Antibody Fv design against a Phage-Barnase-EndoU-ColicinE5/D-RelE like nuclease 3 domain-containing protein

The target is a Phage-Barnase-EndoU-ColicinE5/D-RelE like nuclease 3 domain-containing protein: MDNAPLEKMKAVGQYRSIYNELLHINLPCTSIYQSEGLQVHIYKRHPECMQYLSKIPEIISCPDFVGTNSDEPDSIEFVKIYDKNILLAVKLDIDHNYLYVASLFDISQGKIERRLFTGRLKRLLPGALDSL

The starting Fv, numbered sequentially along each chain, is: VH: DVQLQESGPSLVKPSQTLSLTCSVTGDSITSGTWSWIRKFPGNRLEYMGYVTSSGKVIYNPSLKSRISITRDTSKNQYYLDLNSVTTEDTATYYCANLQIFYWGQGTLVTVSA VL: DIVLTQSPATLSVTPGNSVSLSCRASQSVVFFLHWYQQKSHESPRLLIKYARSLESGIPSRFRGRGRGTRFRLSINSVETEDFGMYFCQQDRRWPFTFGGGTKLEIK

Folding the sequences together gives this model.
């Protein structure tokens, strides 16, 4: 169902079927969009992470880890390690059937370790996504 | 409960192709990343290459074009071919999945006339 | 390639004493650094993953620390089953590489 909300968004990445296979989820293999309002949201909630907004395409295309959040059905988390460990939350808009960046924030190494232990996060090795 | 088991000849003559099989049980080789690693005499380890869930293969440049990794998903097996071997290729060869840190038992291959 | 330099090459220790093994990377691997033990004729045994996370079933006398280029593996009160080879391994950048190893032997 196409509608006016997509006119104010830009595509920043591609959701790959490998994420569904690895995480045992079923999100649509479509573009991931970023709204104009994301910058304001991040400035308000996570101002220390503003410099990573330009990294969103890289985080989607070359994550170090991907994961789920049981409190947020129909979502995926991408994690990329820079000076900070950056988590990019992506959600499905069920009503309009598109994926969008919901938030970007840092995550501690301790949280990464715990989520790897529980299986909430899964490692992607370098090069795993290039041929998809 | 993933298990990996190497099989193949233990002795290969110089200039021939070293061919090994890794048989995987407890998981599908279309899930995850499946590797070949070797350990030389003197305890030096080399990560040779891996095949991804989609079938993309990534090789160590040190092996140049001598290495080939392939798979047969119907048998849940993946393979190593190393061409034009010399005595310097004598090593213990391991199959492994190092996303989950599982190793095979290892198989010693000696390259000798 | 990222070179991992382990030191010392050999450690001689009396059981009950503590040791610390070093692994230094030629460029940052952040925390993508893992520690293995390998005894003769066995497969490598994972001890520590991601610099400091103890693998299930590994005794708590093993401890990893570090981030970036400098990493250490500590063994408090070495036991006789701890003797063998120890390797660090990085998987931050391809090709993935191993350190040259530290042999832990009885004094």
């Amino acid at each position: 169902m196409d509608n006016a909300p997509l006119e104010k968004m830009k595509a920043v990445g591609q959701y790959r079927s490998i994420y569904n296979e690895l995480l045992h989820i079923n999100l649509p293999c479509t573009s991931i969009y970023q709204s104009e309002g994301l910058q304001v949201h991040i400035y308000k909630r996570h101002p220390e992470c503003m410099q990573y907004l330009s990294k969103i395409p890289e985080i989607i295309s070359c994550p170090d880890f991907v994961g789920t959040n049981s409190d947020e059905p129909d979502s995926i988390e991408f994690v990329k390690i820079y000076d900070k460990n950056i988590l990019l939350a992506v959600k499905l808009d069920i009503d309009h059937n598109y994926l969008y960046v919901a938030s970007l924030f840092d995550i501690s190494q301790g949280k990464i370790e715990r989520r790897l232990f529980t299986g909430r996060l899964k490692r992607l090795l370098p090069g795993a996504l290039d041929s998809l | 409960d993933v298990q990996l088991q190497e099989s193949g000849p233990s002795l290969v003559k110089p200039s021939q192709t070293l061919s090994l099989t890794c048989s995987v049980t407890g998981d599908s080789i279309t899930s995850g990343t499946w590797s070949w690693i070797r350990k030389f005499p003197g305890n030096r380890l080399e990560y040779m290459g891996y095949v991804t869930s989609s079938g993309k293969v990534i090789y160590n440049p040190s092996l140049k074009s001598r290495i080939s990794i392939t798979r047969d998903t119907s048998k849940n097996q993946y393979y190593l071919d190393l061409n034009s071997v010399t005595t310097e290729d004598t090593a213990t060869y391991y199959c492994a999945n190092l996303q989950i840190f599982y190793w095979g038992q290892g198989t010693l291959v000696t390259v000798s006339a | 390639d990222i070179v991992l330099t382990q030191s010392p090459a050999t450690l001689s220790v009396t059981p009950g004493n503590s040791v610390s093994l070093s692994c230094r990377a030629s460029q940052s691997v952040v925390f993508f650094l893992h520690w293995y033990q390998q005894k003769s004729h066995e497969s490598p045994r994972l001890l520590i993953k991601y610099a400091r996370s103890l693998e299930s079933g590994i005794p708590s006398r093993f401890r990893g620390r570090g981030r970036g280029t400098r990493f250490r593996l500590s063994i408090n009160s070495v036991e006789t089953e701890d003797f063998g080879m120890y390797f660090c391994q990085q998987d931050r950048r391809w090709p993935f590489t191993f350190g040259g190893g530290t042999k832990l032997e009885i004094k």

All structures and binding outcomes are computational predictions, and none has been measured.

Carrying heavy-chain Y50V with light-chain R92K and R93K, the binder forms a stronger predicted interaction than the starting design. In CDR-H2, valine gives up the tyrosine's hydrogen bond to the backbone of target P126. In CDR-L3, K92 loses the arginine's salt bridge to target D64 and hydrogen bond to the I81 backbone, while position 93 makes no lasting contact either way. These losses do not explain the gain. The variant becomes the current lead.

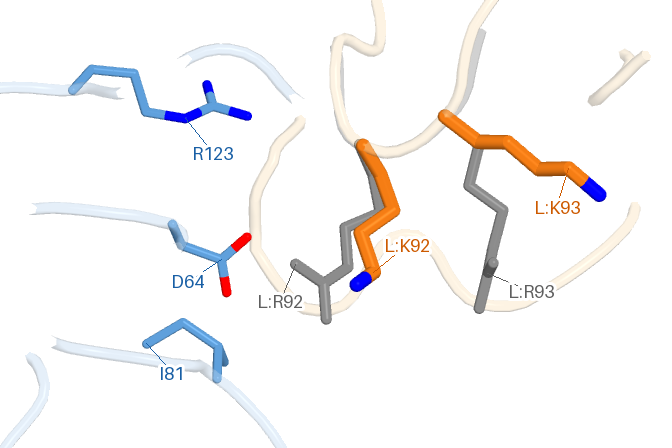
Light-chain R92K and R93K near target D64, I81 and R123, with old side chains gray, new ones orange and target residues blue. In every panel, a dashed line is a polar contact in that particular model; the text goes by what most predictions agree on, which may be fewer bonds.

With heavy-chain S53P and light-chain V30K and R52T, affinity will probably decrease. Heavy-chain P53 loses a marginal contact. In CDR-L1, K30 gains a salt bridge to target D64 and a hydrogen bond to the I81 backbone, but sits near the like charge of target K80. In CDR-L2, T52 gives up a salt bridge to target E113 and only grazes Q109. Repulsion and lost contacts may together outweigh the new bonds, and the lead stands.

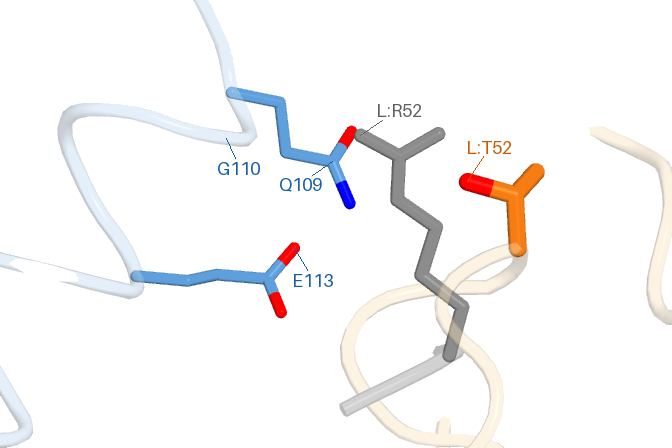
Light-chain R52T with target Q109, G110 and E113.

For predicted binding, heavy-chain S53Y with light-chain F32E is very harmful, and no reliable complex emerges. Heavy-chain S53 only brushes target I18 and E21, whereas light-chain F32, in CDR-L1, rests against target D64, F65, I81 and R123. Glutamate would replace its ring with a negative charge beside hydrophobic side chains and an aspartate, a plausible cause of the decline.

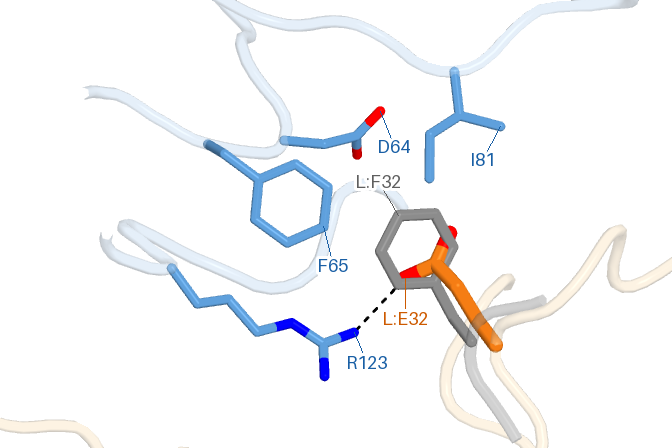
Light-chain F32E with target D64, F65, I81 and R123.

Carrying light-chain F32E, R52G and D91G, the binder has a far weaker modelled interaction than the current lead. Besides losing the ring, it loses the side chains that form salt bridges from light-chain R52 to target E113 and from D91, in CDR-L3, to target R123. Its placement is too uncertain to assign new contacts.

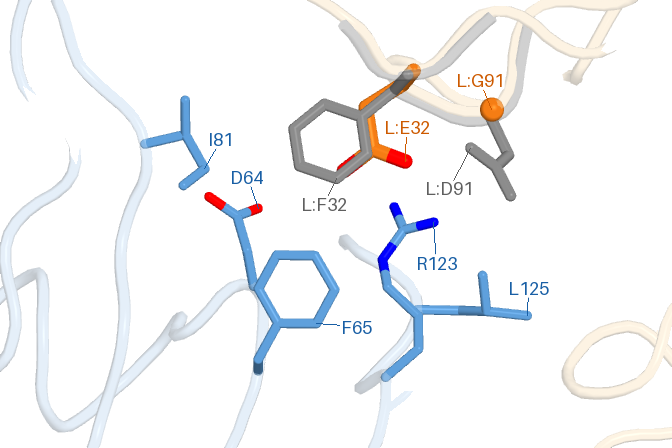
Light-chain F32E and D91G, laid onto the earlier design's pose, with target D64, F65, I81, R123 and L125.

With heavy-chain S53V and light-chain F32Y and D91N, affinity will probably fall sharply, and the binding geometry is again unresolved. Both light-chain replacements look conservative, but tyrosine adds a hydroxyl to a partly hydrophobic site, and asparagine removes the charge that pairs with target R123. Either could matter, and the trial separates neither from the heavy-chain replacement.

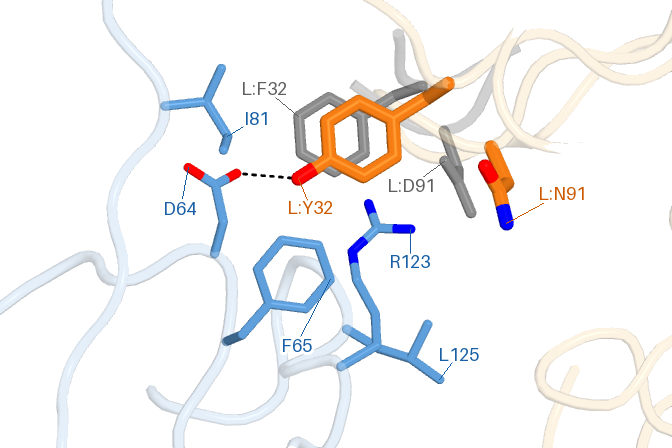
Light-chain F32Y and D91N with target D64, F65, I81, R123 and L125.

The combination of heavy-chain T33W with light-chain F32E and S53Y is predicted to be strongly detrimental and yields no dependable orientation. Heavy-chain T33, in CDR-H1, lies against target L125, and light-chain S53, in CDR-L2, against target E113. Large rings may crowd both sites, although F32E is an equally available explanation.

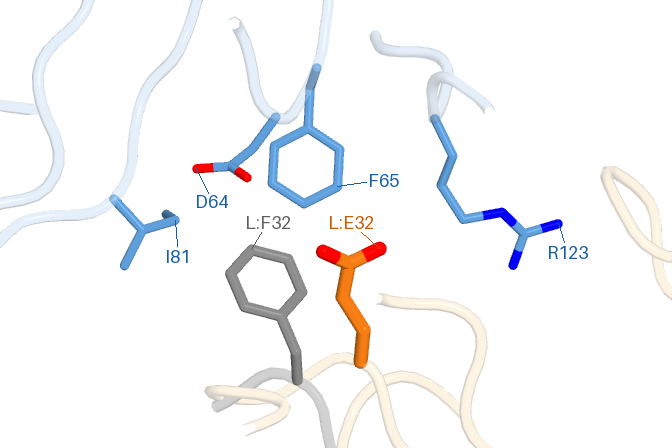
Light-chain F32E with target D64, F65, I81 and R123.

Carrying heavy-chain T33D with light-chain F32V and Y50F, the binder is expected to interact more weakly than the current lead. Heavy-chain D33 leaves target L125 and barely reaches K122. Light-chain V32 retains only target F65 from the ring's contacts. Light-chain F50, in CDR-L2, keeps L116 and loses F65, while gaining contact with E113 and a backbone hydrogen bond to Q109. Heavy-chain Q99 also loses its hydrogen bond to the target R123 backbone. Valine seems too small to fill the site, though its share of the loss is unknown.

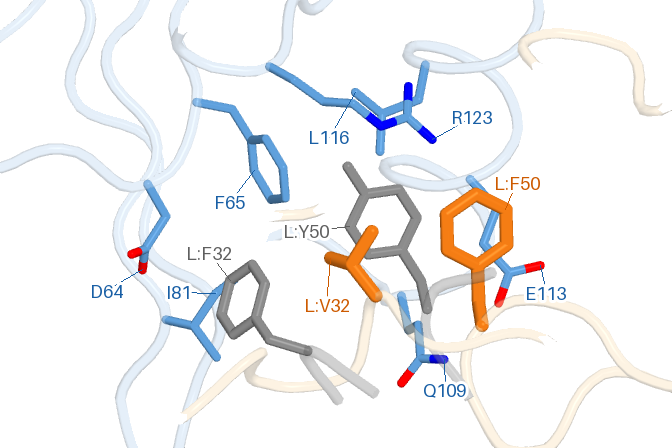
Light-chain Y50F and F32V with target D64, F65, I81, Q109, E113, L116 and R123.

With heavy-chain S53Y and light-chain F31Y and S53G, affinity will probably drop. Heavy-chain Y53 reaches target I18 and L22 and hydrogen-bonds to the R123 backbone, so this tyrosine is compatible with a defined complex. In CDR-L1, Y31 gains a hydrogen bond to target N85 but loses F65, and light-chain G53 largely releases target E113. The new bonds apparently do not compensate for the lost packing.

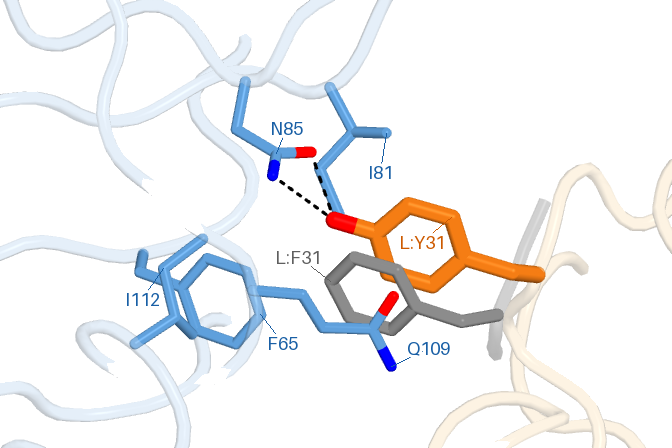
Light-chain F31Y with target F65, I81, N85, Q109 and I112.

In the model, light-chain F31E with Y50D is severely harmful to binding, leaving no trustworthy arrangement of the partners. In the lead, both rings touch target F65, with F31 also covering I81 and Q109 and Y50 covering L116. Carboxylates are likely to be poor substitutes on this largely hydrophobic surface, particularly near acidic target E113.

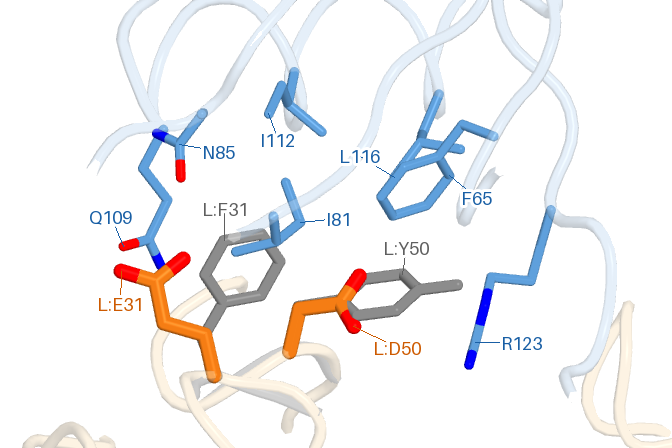
Light-chain F31E and Y50D, laid onto the earlier design's pose, with target F65, I81, N85, Q109, I112, L116 and R123.

Carrying heavy-chain K56Q with light-chain F32E and R52K, the binder forms a much weaker predicted interaction, and its position cannot be settled. Heavy-chain K56, in CDR-H2, has no persistent contact in the lead, and lysine preserves the charge at light-chain position 52. These mild companions point toward F32E, which accompanies a large decline wherever it appears, although it is never tested alone.

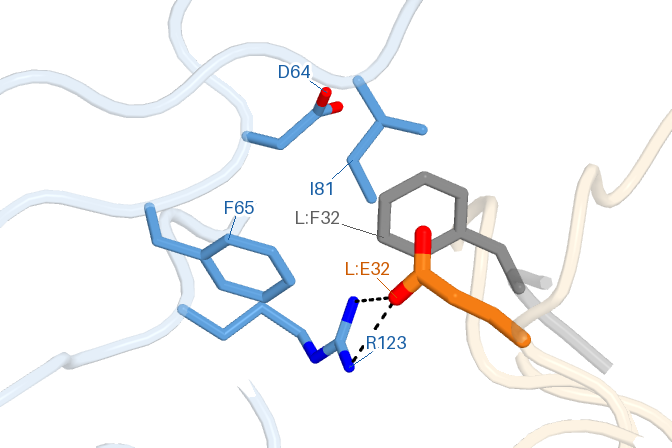
Light-chain F32E with target D64, F65, I81 and R123.

With heavy-chain T33S and V50Y and light-chain R52T, affinity will probably increase. Heavy-chain S33 loosens its contact with target L125, but the restored Y50 lies against that leucine and regains the hydrogen bond to the P126 backbone. Heavy-chain K56 bonds to the target G127 backbone. Light-chain T52 trades the E113 salt bridge for a hydrogen bond to target Q109, which also bonds to the light-chain Y50 backbone while losing its bond to light-chain R67. R52T thus occurs in both a weaker and a stronger variant, so its own effect is unresolved. All three replacements enter the current lead.

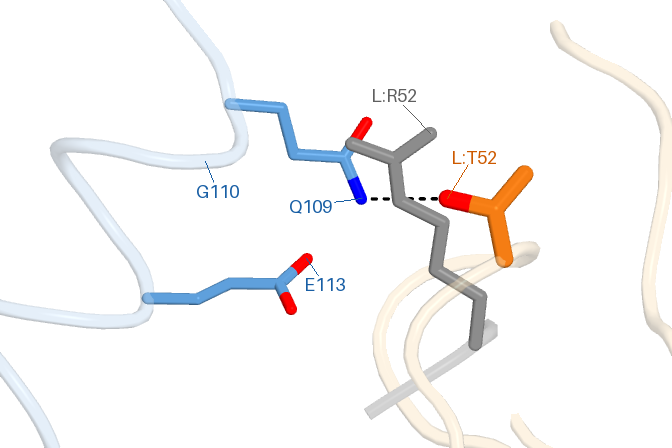
Light-chain R52T with target Q109, G110 and E113.

For predicted binding, heavy-chain G32N with light-chain F96M is beneficial. N32, in CDR-H1, makes no lasting contact, like the glycine before it. M96, in CDR-L3, touches target L125 and P126, as the phenylalanine does. The differences lie elsewhere: heavy-chain Y50 bonds to the target A128 backbone, light-chain S53 bonds to target Q109, and light-chain K92 forms a salt bridge with target D64. Heavy-chain T52 and K56 lose their contacts with A128 and G127, and light-chain Y50 leaves F65. Flexible methionine or an altered CDR-H1 may let the interface settle differently. This variant becomes the current lead.

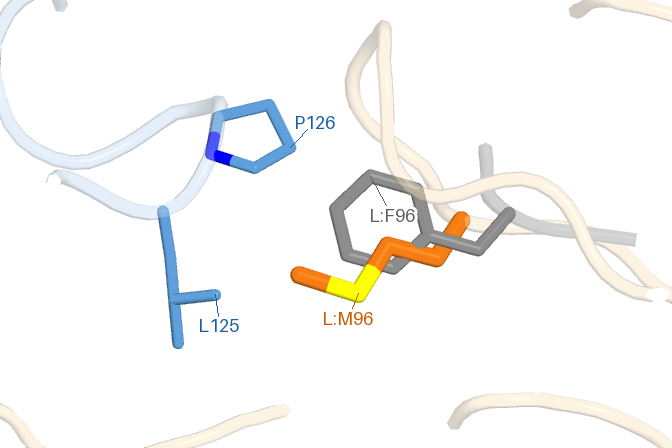
Light-chain F96M with target L125 and P126.

Carrying light-chain F31G, K92L and M96L, the binder has a far weaker computed interaction than the current lead. G31 abandons target F65, I81 and Q109, L92 cannot pair with target D64, and L96 keeps P126 but loses L125. Light-chain Y50 regains F65, but both it and T52 lose their hydrogen bonds to Q109. Losses across several parts of the interface probably add up.

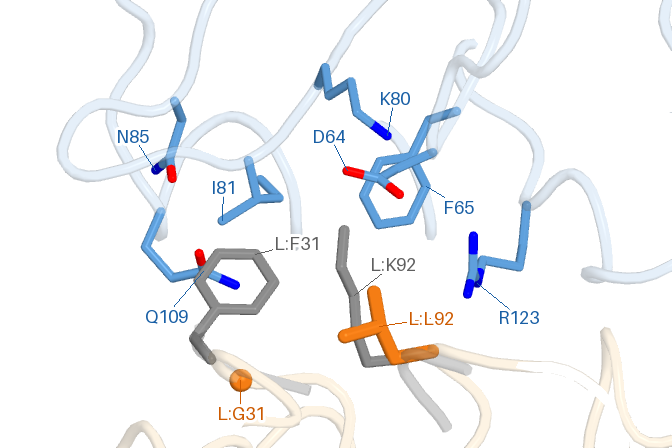
Light-chain K92L and F31G with target D64, F65, K80, I81, N85, Q109 and R123.

With light-chain Y50T and W94F, affinity will probably decline. T50 adds hydrogen bonds to target Q109 and E113 but no longer covers L116, and light-chain S53 loses its bond to Q109. In CDR-L3, the smaller F94 keeps target P126 but misses G127. Broad ring contact may be worth more here than added polar bonds, and the lead is unchanged.

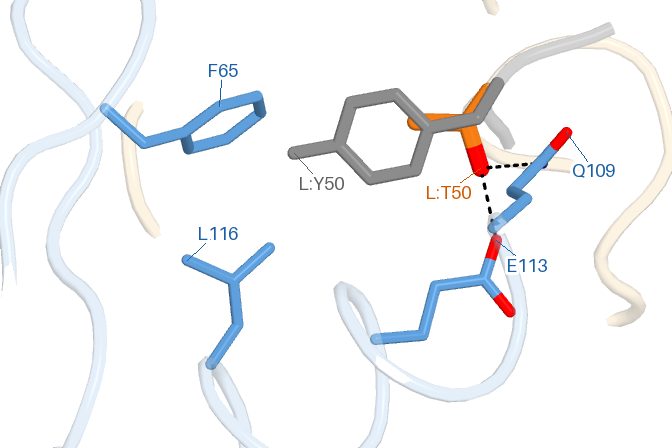
Light-chain Y50T with target F65, Q109, E113 and L116.

The best design has a confidently modelled interface and is predicted to bind far better than the start. It carries heavy-chain G32N and T33S and light-chain R52T, R92K, R93K and F96M, with heavy-chain Y50 restored: VH: DVQLQESGPSLVKPSQTLSLTCSVTGDSITSNSWSWIRKFPGNRLEYMGYVTSSGKVIYNPSLKSRISITRDTSKNQYYLDLNSVTTEDTATYYCANLQIFYWGQGTLVTVSA VL: DIVLTQSPATLSVTPGNSVSLSCRASQSVVFFLHWYQQKSHESPRLLIKYATSLESGIPSRFRGRGRGTRFRLSINSVETEDFGMYFCQQDKKWPMTFGGGTKLEIK

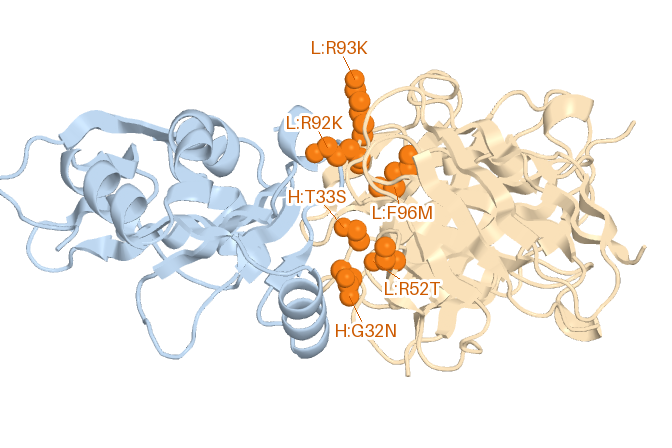
The final complex, with the target pale blue, the binder pale orange and side chains that differ from the start as orange spheres.

The predictions favor aromatic cover of the target surface around F65, I81 and L116, supplied by light-chain F31, F32 and Y50. Beside it, they favor acidic light-chain D91 facing target R123 and basic K92 facing target D64. The target helix bearing Q109 and E113 accepts small hydrogen-bonding side chains at light-chain positions 52 and 53, without requiring a salt bridge. The target loop from L125 to A128 suits hydrophobic contact from light-chain W94 and M96 and heavy-chain I58, with heavy-chain Y50 bonding to its backbone and Q99 to that of nearby R123. Because every trial combines replacements, these preferences are inferences. The predictions argue most consistently against acidic or small residues at light-chain positions 31, 32 and 50, above all glutamate at 32, and also disfavor the variants that remove the charge at 91 or trade ring contact for extra hydrogen bonds.